# Reviewing a minibinder against a bacterial DUF4268 protein

The target is a bacterial protein containing a DUF4268 domain, and the sequence shown may cover only one domain.

Target sequence: MYSKEEAKQLKADFWNQFKVHMQKVRSSNGRRMNWLAYPTEVKDIYVRVDVDGKGARFTFDIQGKDEGVRAILWEQLTELKIVLEEEMGTEGVWIENASTSVVSDFNRIIWERRDLNFYRKEDHPEIINFLSERLIHFDAFYQEFKDILINLAS

Starting 74-residue minibinder: MTIIEQLEQAFDELSALAKDSEEHKGAYEYQQRRFNALKEMFADEDGDYTPAELESSARIALEQMKDDVELIKQ

Predicted structure:
């Protein structure tokens, strides 16, 4: 059981460990990459990684104020679904019109491990492996197709 | 004001609203990680990215951070 302060420090330490783990990994574009906050080059597109007591998650979100832009981007991703999921090696869960307590009306594709618990330290190596594999394969897809998405959102 | 200074201003506002909020701590933690990484990339004289690429990435980050601030205020 962790105090509130200990839990914050555990997460900070984990993300530093993850950053170090990924420092040796280059993007498919041959350059170093900000793996902790993947630069999508599109304001309506978020790529996030997250950990908590309920698991580890990689999310690819279409989130923005303009419903038309969201729809166009989502349609394009849907046309690329086979290519995306072949690169990722597994199907994602595609959720249209998702909502959280903070954000409403966004679209999400999620890969997650609900069997892992961030507050169980022995799970951390497998969480790192899961998130790093999601990011590396996603990057291979995204760097190939990002110009299409950038142009559609402009 | 530089883009990093603008990001710092937006991040300070987000932090005041969200860093101790169970509901919003996820948004705070994500934006903190991103802001810290951007600062490192801007300081890296031997980095792989041009100033224009870093500026563009930072401008997107600023918009997204401001959007989080506005959503929390609602």
């Amino acid at each position: 059981m962790y105090s509130k302060e200990e839990a914050k420090q555990l997460k900070a330490d984990f993300w530093n460990q993850f950053k170090v783990h990924m420092q040796k990994v280059r993007s498919s574009n041959g350059r170093r990459m900000n793996w902790l906050a993947y630069p999508t080059e599109v304001k309506d597109i978020y790529v996030r990684v997250d950990v908590d007591g309920k698991g580890a998650r990689f999310t690819f979100d279409i989130q923005g104020k303009d419903e038309g832009v969201r729809a166009i981007l989502w349609e394009q991703l849907t046309e690329l679904k086979i290519v995306l999921e072949e690169e990722m090696g597994t199907e994602g869960v595609w959720i249209e019109n998702a909502s959280t307590s903070v954000v409403s009306d966004f679209n999400r594709i999620i890969w997650e491990r609900r069997d892992l618990n961030f507050y169980r330290k022995e799970d951390h190596p497998e969480i790192i492996n899961f998130l790093s594999e999601r990011l590396i394969h996603f990057d291979a897809f995204y760097q190939e197709f990002k110009d299409i998405l950038i142009n559609l959102a402009s | 004001m530089t883009i990093i200074e603008q990001l710092e201003q937006a991040f300070d506002e987000l932090s005041a609203l969200a860093k101790d909020s169970e509901e919003h701590k996820g948004a705070y933690e994500y934006q903190q990680r991103r802001f810290n990484a951007l600062k490192e990339m801007f300081a890296d004289e031997d980095g792989d990215y041009t100033p224009a690429e870093l500026e563009s990435s930072a401008r997107i980050a600023l918009e997204q951070m401001k959007d989080d601030v506005e959503l929390i205020k609602q």

The target's site spans a helical stretch (K4 to K19), a strand (I45 to V49) and loops that include R26, R31, R32, A37, K43 and V102. The binder meets it mainly with helices 2 and 3 and the loop between them. All structures and outcomes here are model predictions, untested by experiment.

## 1. Position 40

The first substitution is E to D at position 40, where the helix 2 glutamate forms a salt bridge with target K19. It is predicted to be tolerated, with no real gain, and is not kept. Aspartate preserves the bridge, so the shorter acid apparently reaches far enough.

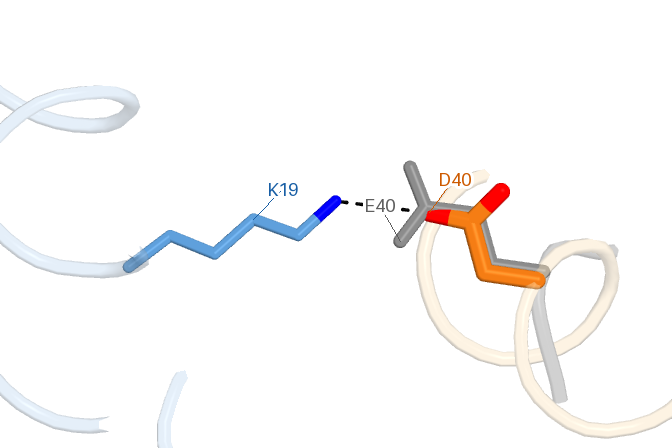
E to D at position 40 beside target K19, with the old side chain gray, the new one orange and target residues blue. In every panel, a dashed line is a polar contact in that particular model; only those that persist from model to model count as bonds in the text.

## 2. Position 34

Binder R34, in helix 2, rests against target A37. Changing R to L at position 34 is predicted to be very damaging. Leucine still meets A37, but the pose shifts and contacts with target K8, K11 and V102 disappear while others form. Touching A37 seems insufficient to hold the original arrangement.

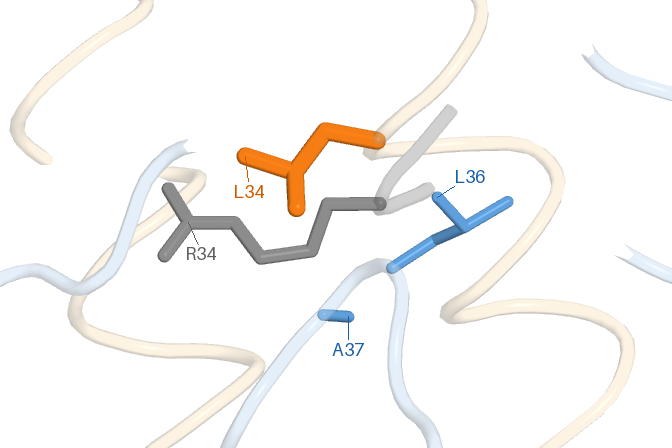
R to L at position 34, with target L36 and A37.

## 3. Position 64

This step substitutes Q to F at position 64. The helix 3 glutamine hydrogen-bonds to the backbone of target K43 and I45 and lies against Y46. The variant is expected to be a far weaker binder, and its placement on the target becomes uncertain. A bulky ring probably cannot replace an amide that satisfies backbone groups.

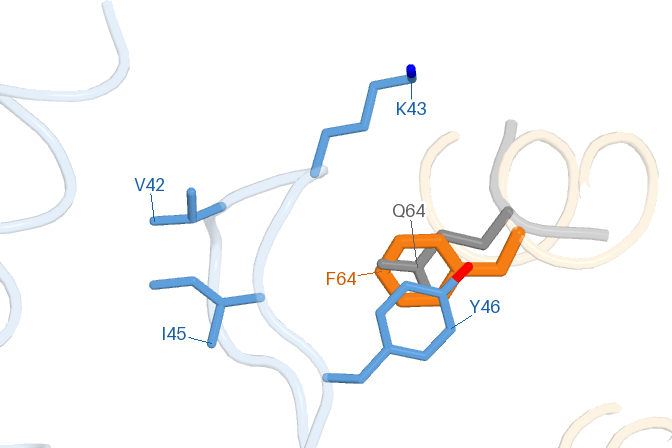
Q to F at position 64, with target V42, K43, I45 and Y46.

## 4. Position 30

In helix 2, binder Y30 leans on target A37 and R48. Substituting Y to A at position 30 is predicted to diminish binding. Alanine makes no lasting contact, suggesting that the ring supplies useful surface coverage.

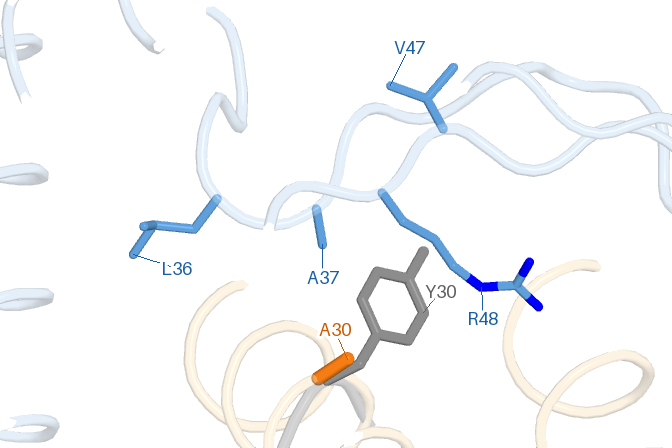
Y to A at position 30, with target L36, A37, V47 and R48.

## 5. Position 60

Next comes I to E at position 60, where the helix 3 isoleucine nestles against target E41 and K43. Binding is predicted to diminish sharply. Glutamate gains hydrogen bonds to target T40 and the E41 backbone, but these probably cannot repay the loss of nonpolar contact and the cost of confining a charge.

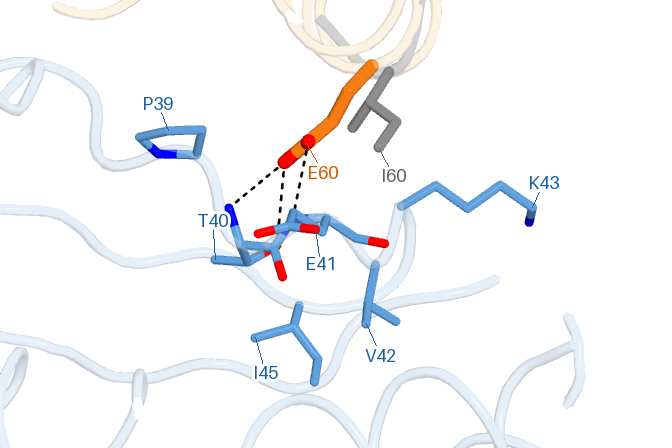
I to E at position 60, with target P39 through K43 and I45.

## 6. Position 45

Binder E45 lies in the loop between helices 2 and 3, without a persistent target contact. Changing E to P at position 45 is predicted to be advantageous, and this becomes the running best. The backbone of P45 hydrogen-bonds to target R32, replacing links from binder D44 and D46, while helix 2 gains contacts with target R32, N34 and L36. Proline may restrict the loop to a shape that suits this surface.

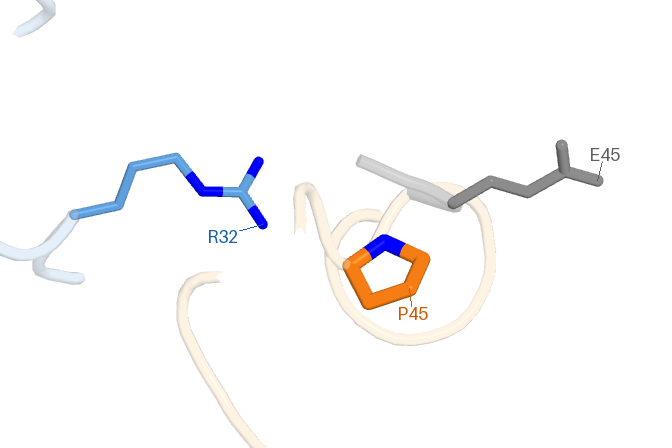
E to P at position 45 near target R32, with the old binder overlaid on the new pose.

## 7. Position 43

The substitution A to D at position 43 alters a helix 2 residue that has no regular hold on the target. It is predicted to be neutral and is not kept. Aspartate finds no partner either, which may explain the indifference, although the bond from binder P45 to target R32 lapses.

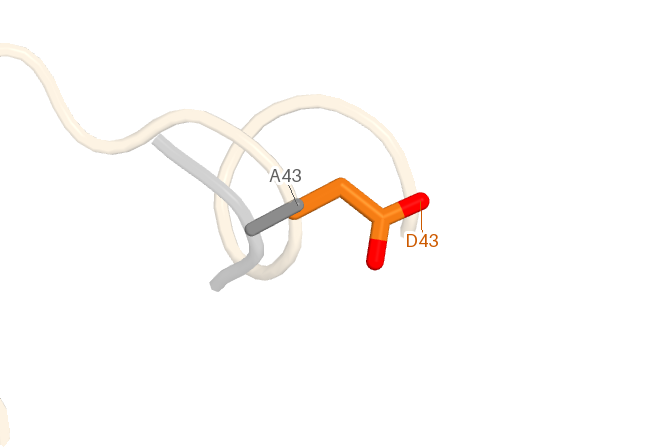
A to D at position 43, with no target residue near enough to draw.

## 8. Position 67

In the running best, D67 of helix 3 only grazes target Y46 and K65. With D to Q at position 67, predicted binding is about the same, so aspartate stays. Glutamine hydrogen-bonds to Y46, but such a bond may merely replace one with water.

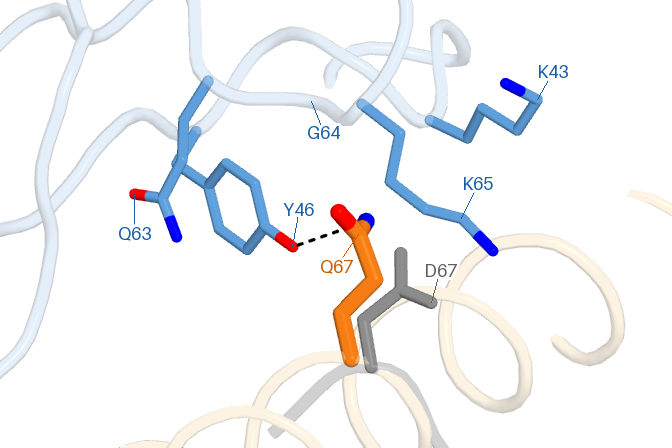
D to Q at position 67, with target K43, Y46 and Q63 through K65.

## 9. Position 31

This step makes Q to W at position 31, a helix 2 site with no consistent target contact. The result is expected to be a stronger binder and becomes the running best, retaining P45. Tryptophan only brushes target Y46; elsewhere, binder A37 gains a backbone hydrogen bond to target N34, and contacts near target S101 and V102 rearrange. The ring may steady the helix, but its contacts alone do not explain the gain.

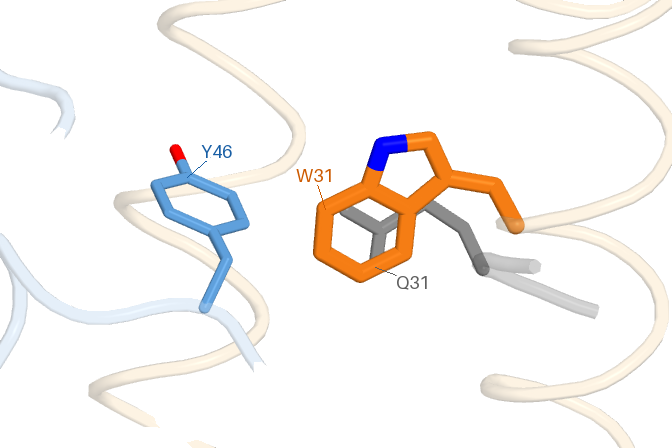
Q to W at position 31, with target Y46.

## 10. Position 71

Near the end of helix 3, binder L71 sits against target V102 and V103. Changing L to M at position 71 is predicted to be damaging. Methionine retains only V103, and binder I72 also loses V102. Branched leucine probably fits this nonpolar patch better than a flexible chain.

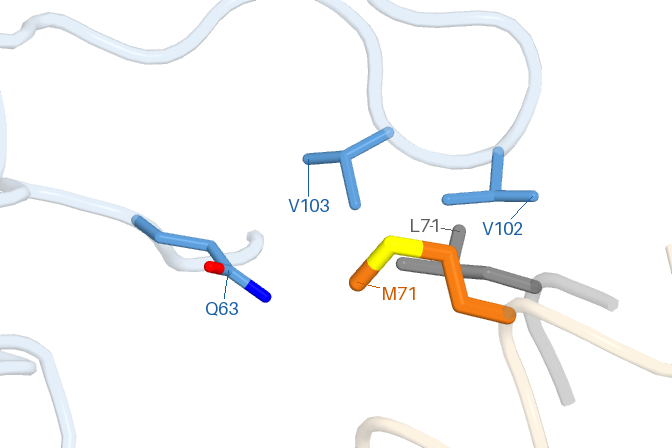
L to M at position 71, with target Q63, V102 and V103.

## 11. Position 23

Binder E23, in helix 2, touches target S101 and hydrogen-bonds to it through its own backbone. The substitution E to T at position 23 is predicted to be tolerated but is not adopted. Threonine keeps the backbone bond, which presumably depends little on the side chain.

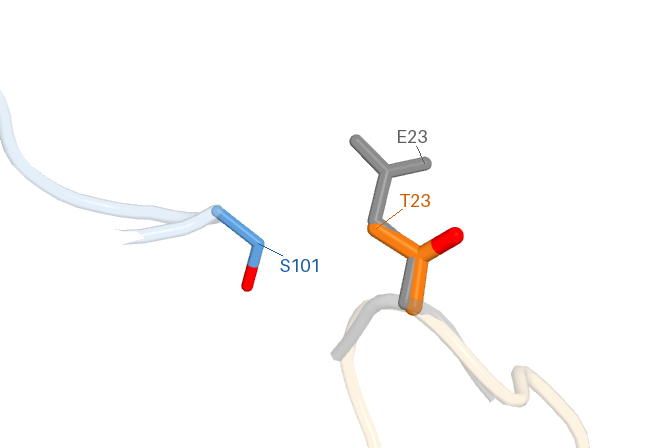
E to T at position 23, with target S101.

## 12. Position 29

Here the substitution is E to M at position 29, where the helix 2 glutamate lies along target K11 and forms a salt bridge with it. A much weaker binder is expected. Methionine does not engage the target, and backbone bonds to target S101 and N34 also go. The charge pair likely helps position the whole helix.

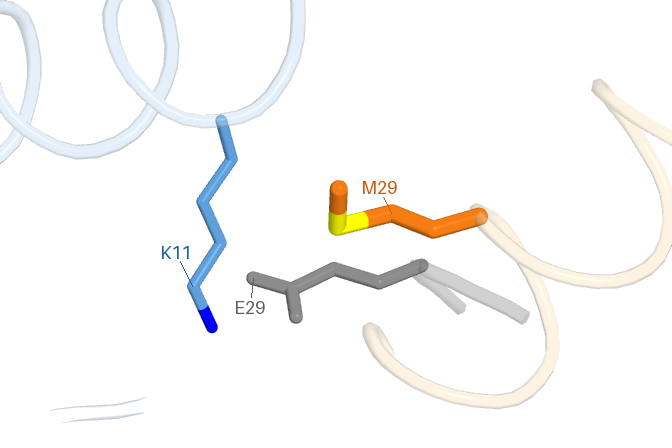
E to M at position 29, with target K11.

## 13. Position 38

Binder L38 contacts target A37 from helix 2. Substituting L to M at position 38 leaves predicted binding essentially unchanged, and leucine stays. Methionine only skims target N34 and A37, suggesting that a snug fit matters little here.

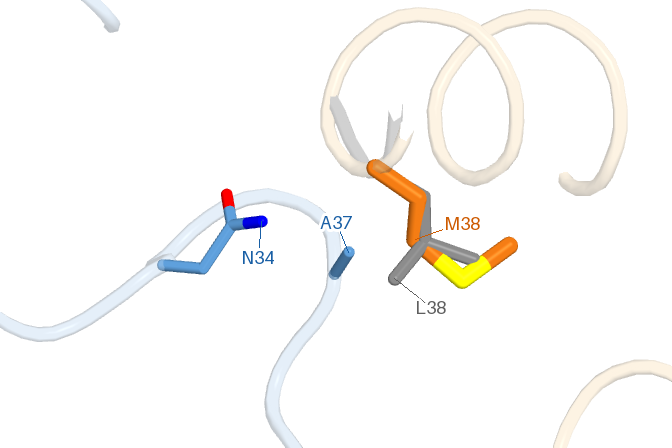
L to M at position 38, with target N34 and A37.

## 14. Position 63

The substitution E to D at position 63 shortens a helix 3 acid lying beside target K43. It is predicted to be tolerated, without displacing the running best. Aspartate keeps both the contact and the charge, so length seems unimportant.

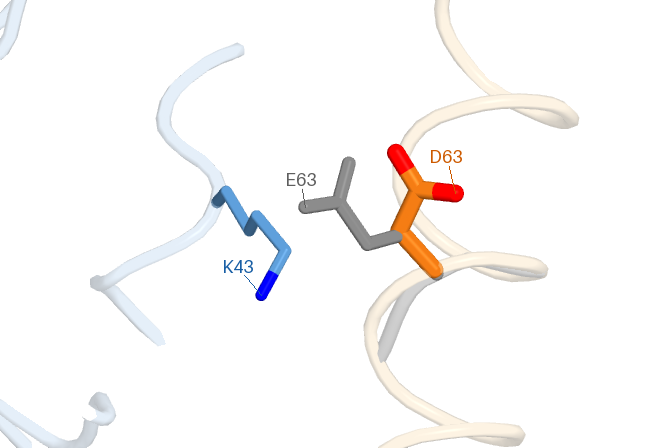
E to D at position 63, with target K43.

## 15. Position 48

In the binder's loop, D48 forms a salt bridge with target R26, hydrogen-bonds to R31 through its own backbone and bonds to the backbone of R32. Changing D to I at position 48 is predicted to be severely damaging. Isoleucine keeps the R31 bond and touches R32, but loses the other polar links. This arginine-rich pocket probably needs an acid that also accepts hydrogen bonds.

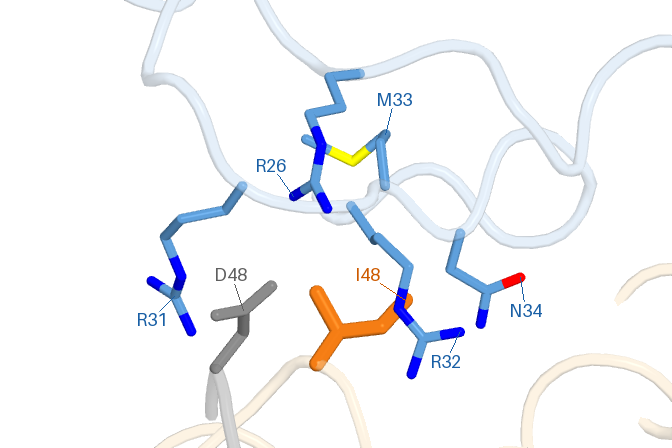
D to I at position 48, with target R26 and R31 through N34.

## 16. Position 34

This step makes R to S at position 34, where the arginine still rests on target A37. The change is predicted to diminish binding. Serine keeps that contact, but nearby helix 2 residues lose links to target N34, L36 and A37. Since leucine also fares poorly, arginine's length or charge may help seat the helix, though its direct contact does not show how.

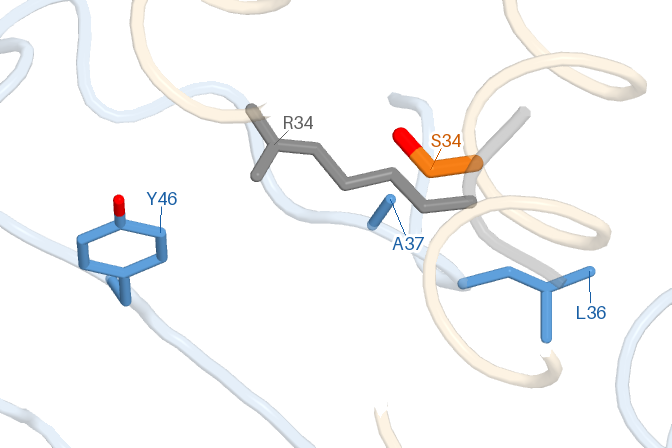
R to S at position 34, with target L36, A37 and Y46.

## 17. Position 60

Binder I60 still lies against target E41 and K43. With I to A at position 60, predicted binding falls steeply. Alanine cannot maintain either contact, and new hydrogen bonds elsewhere on helix 3 do not compensate. Together with the glutamate variant, this suggests a need for nonpolar bulk.

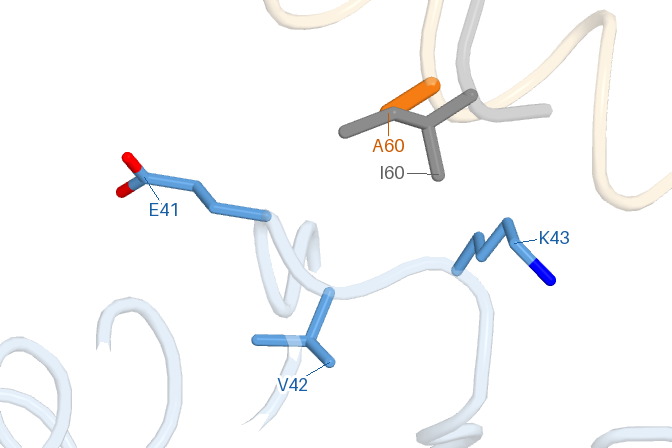
I to A at position 60, with target E41, V42 and K43.

## The resulting design

The best design carries E to P at position 45 and Q to W at position 31. It is expected to be a far stronger binder than the start, with a confidently modelled interface.

Final sequence: MTIIEQLEQAFDELSALAKDSEEHKGAYEYWQRRFNALKEMFADPDGDYTPAELESSARIALEQMKDDVELIKQ

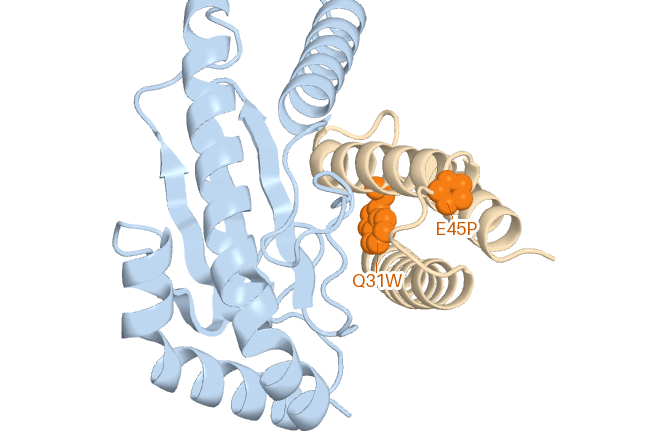
The final complex, with the target pale blue, the binder pale orange and the side chains that differ from the start as orange spheres.

## What the target wants

The predictions favor acids at binder positions 29 and 48, facing target K11 and R26, and glutamine at 64 to bond with the backbone of target K43 and I45. They favor branched nonpolar residues at 60, against target E41 and K43, and at 71, against target V102 and V103. Tyrosine at 30 and arginine at 34 are worth keeping, as are proline at 45 and tryptophan at 31, which may act through binder shape. Binder R33, Y49 and E53 also contact the target, but no step varies them.

Binder positions 23, 38, 40, 43, 63 and 67 tolerate the substitutions tried. The predictions argue against making the polar residues at 29, 34, 48 or 64 nonpolar, shrinking 30, 34 or 60, or trading the nonpolar contact at 60 for extra hydrogen bonds.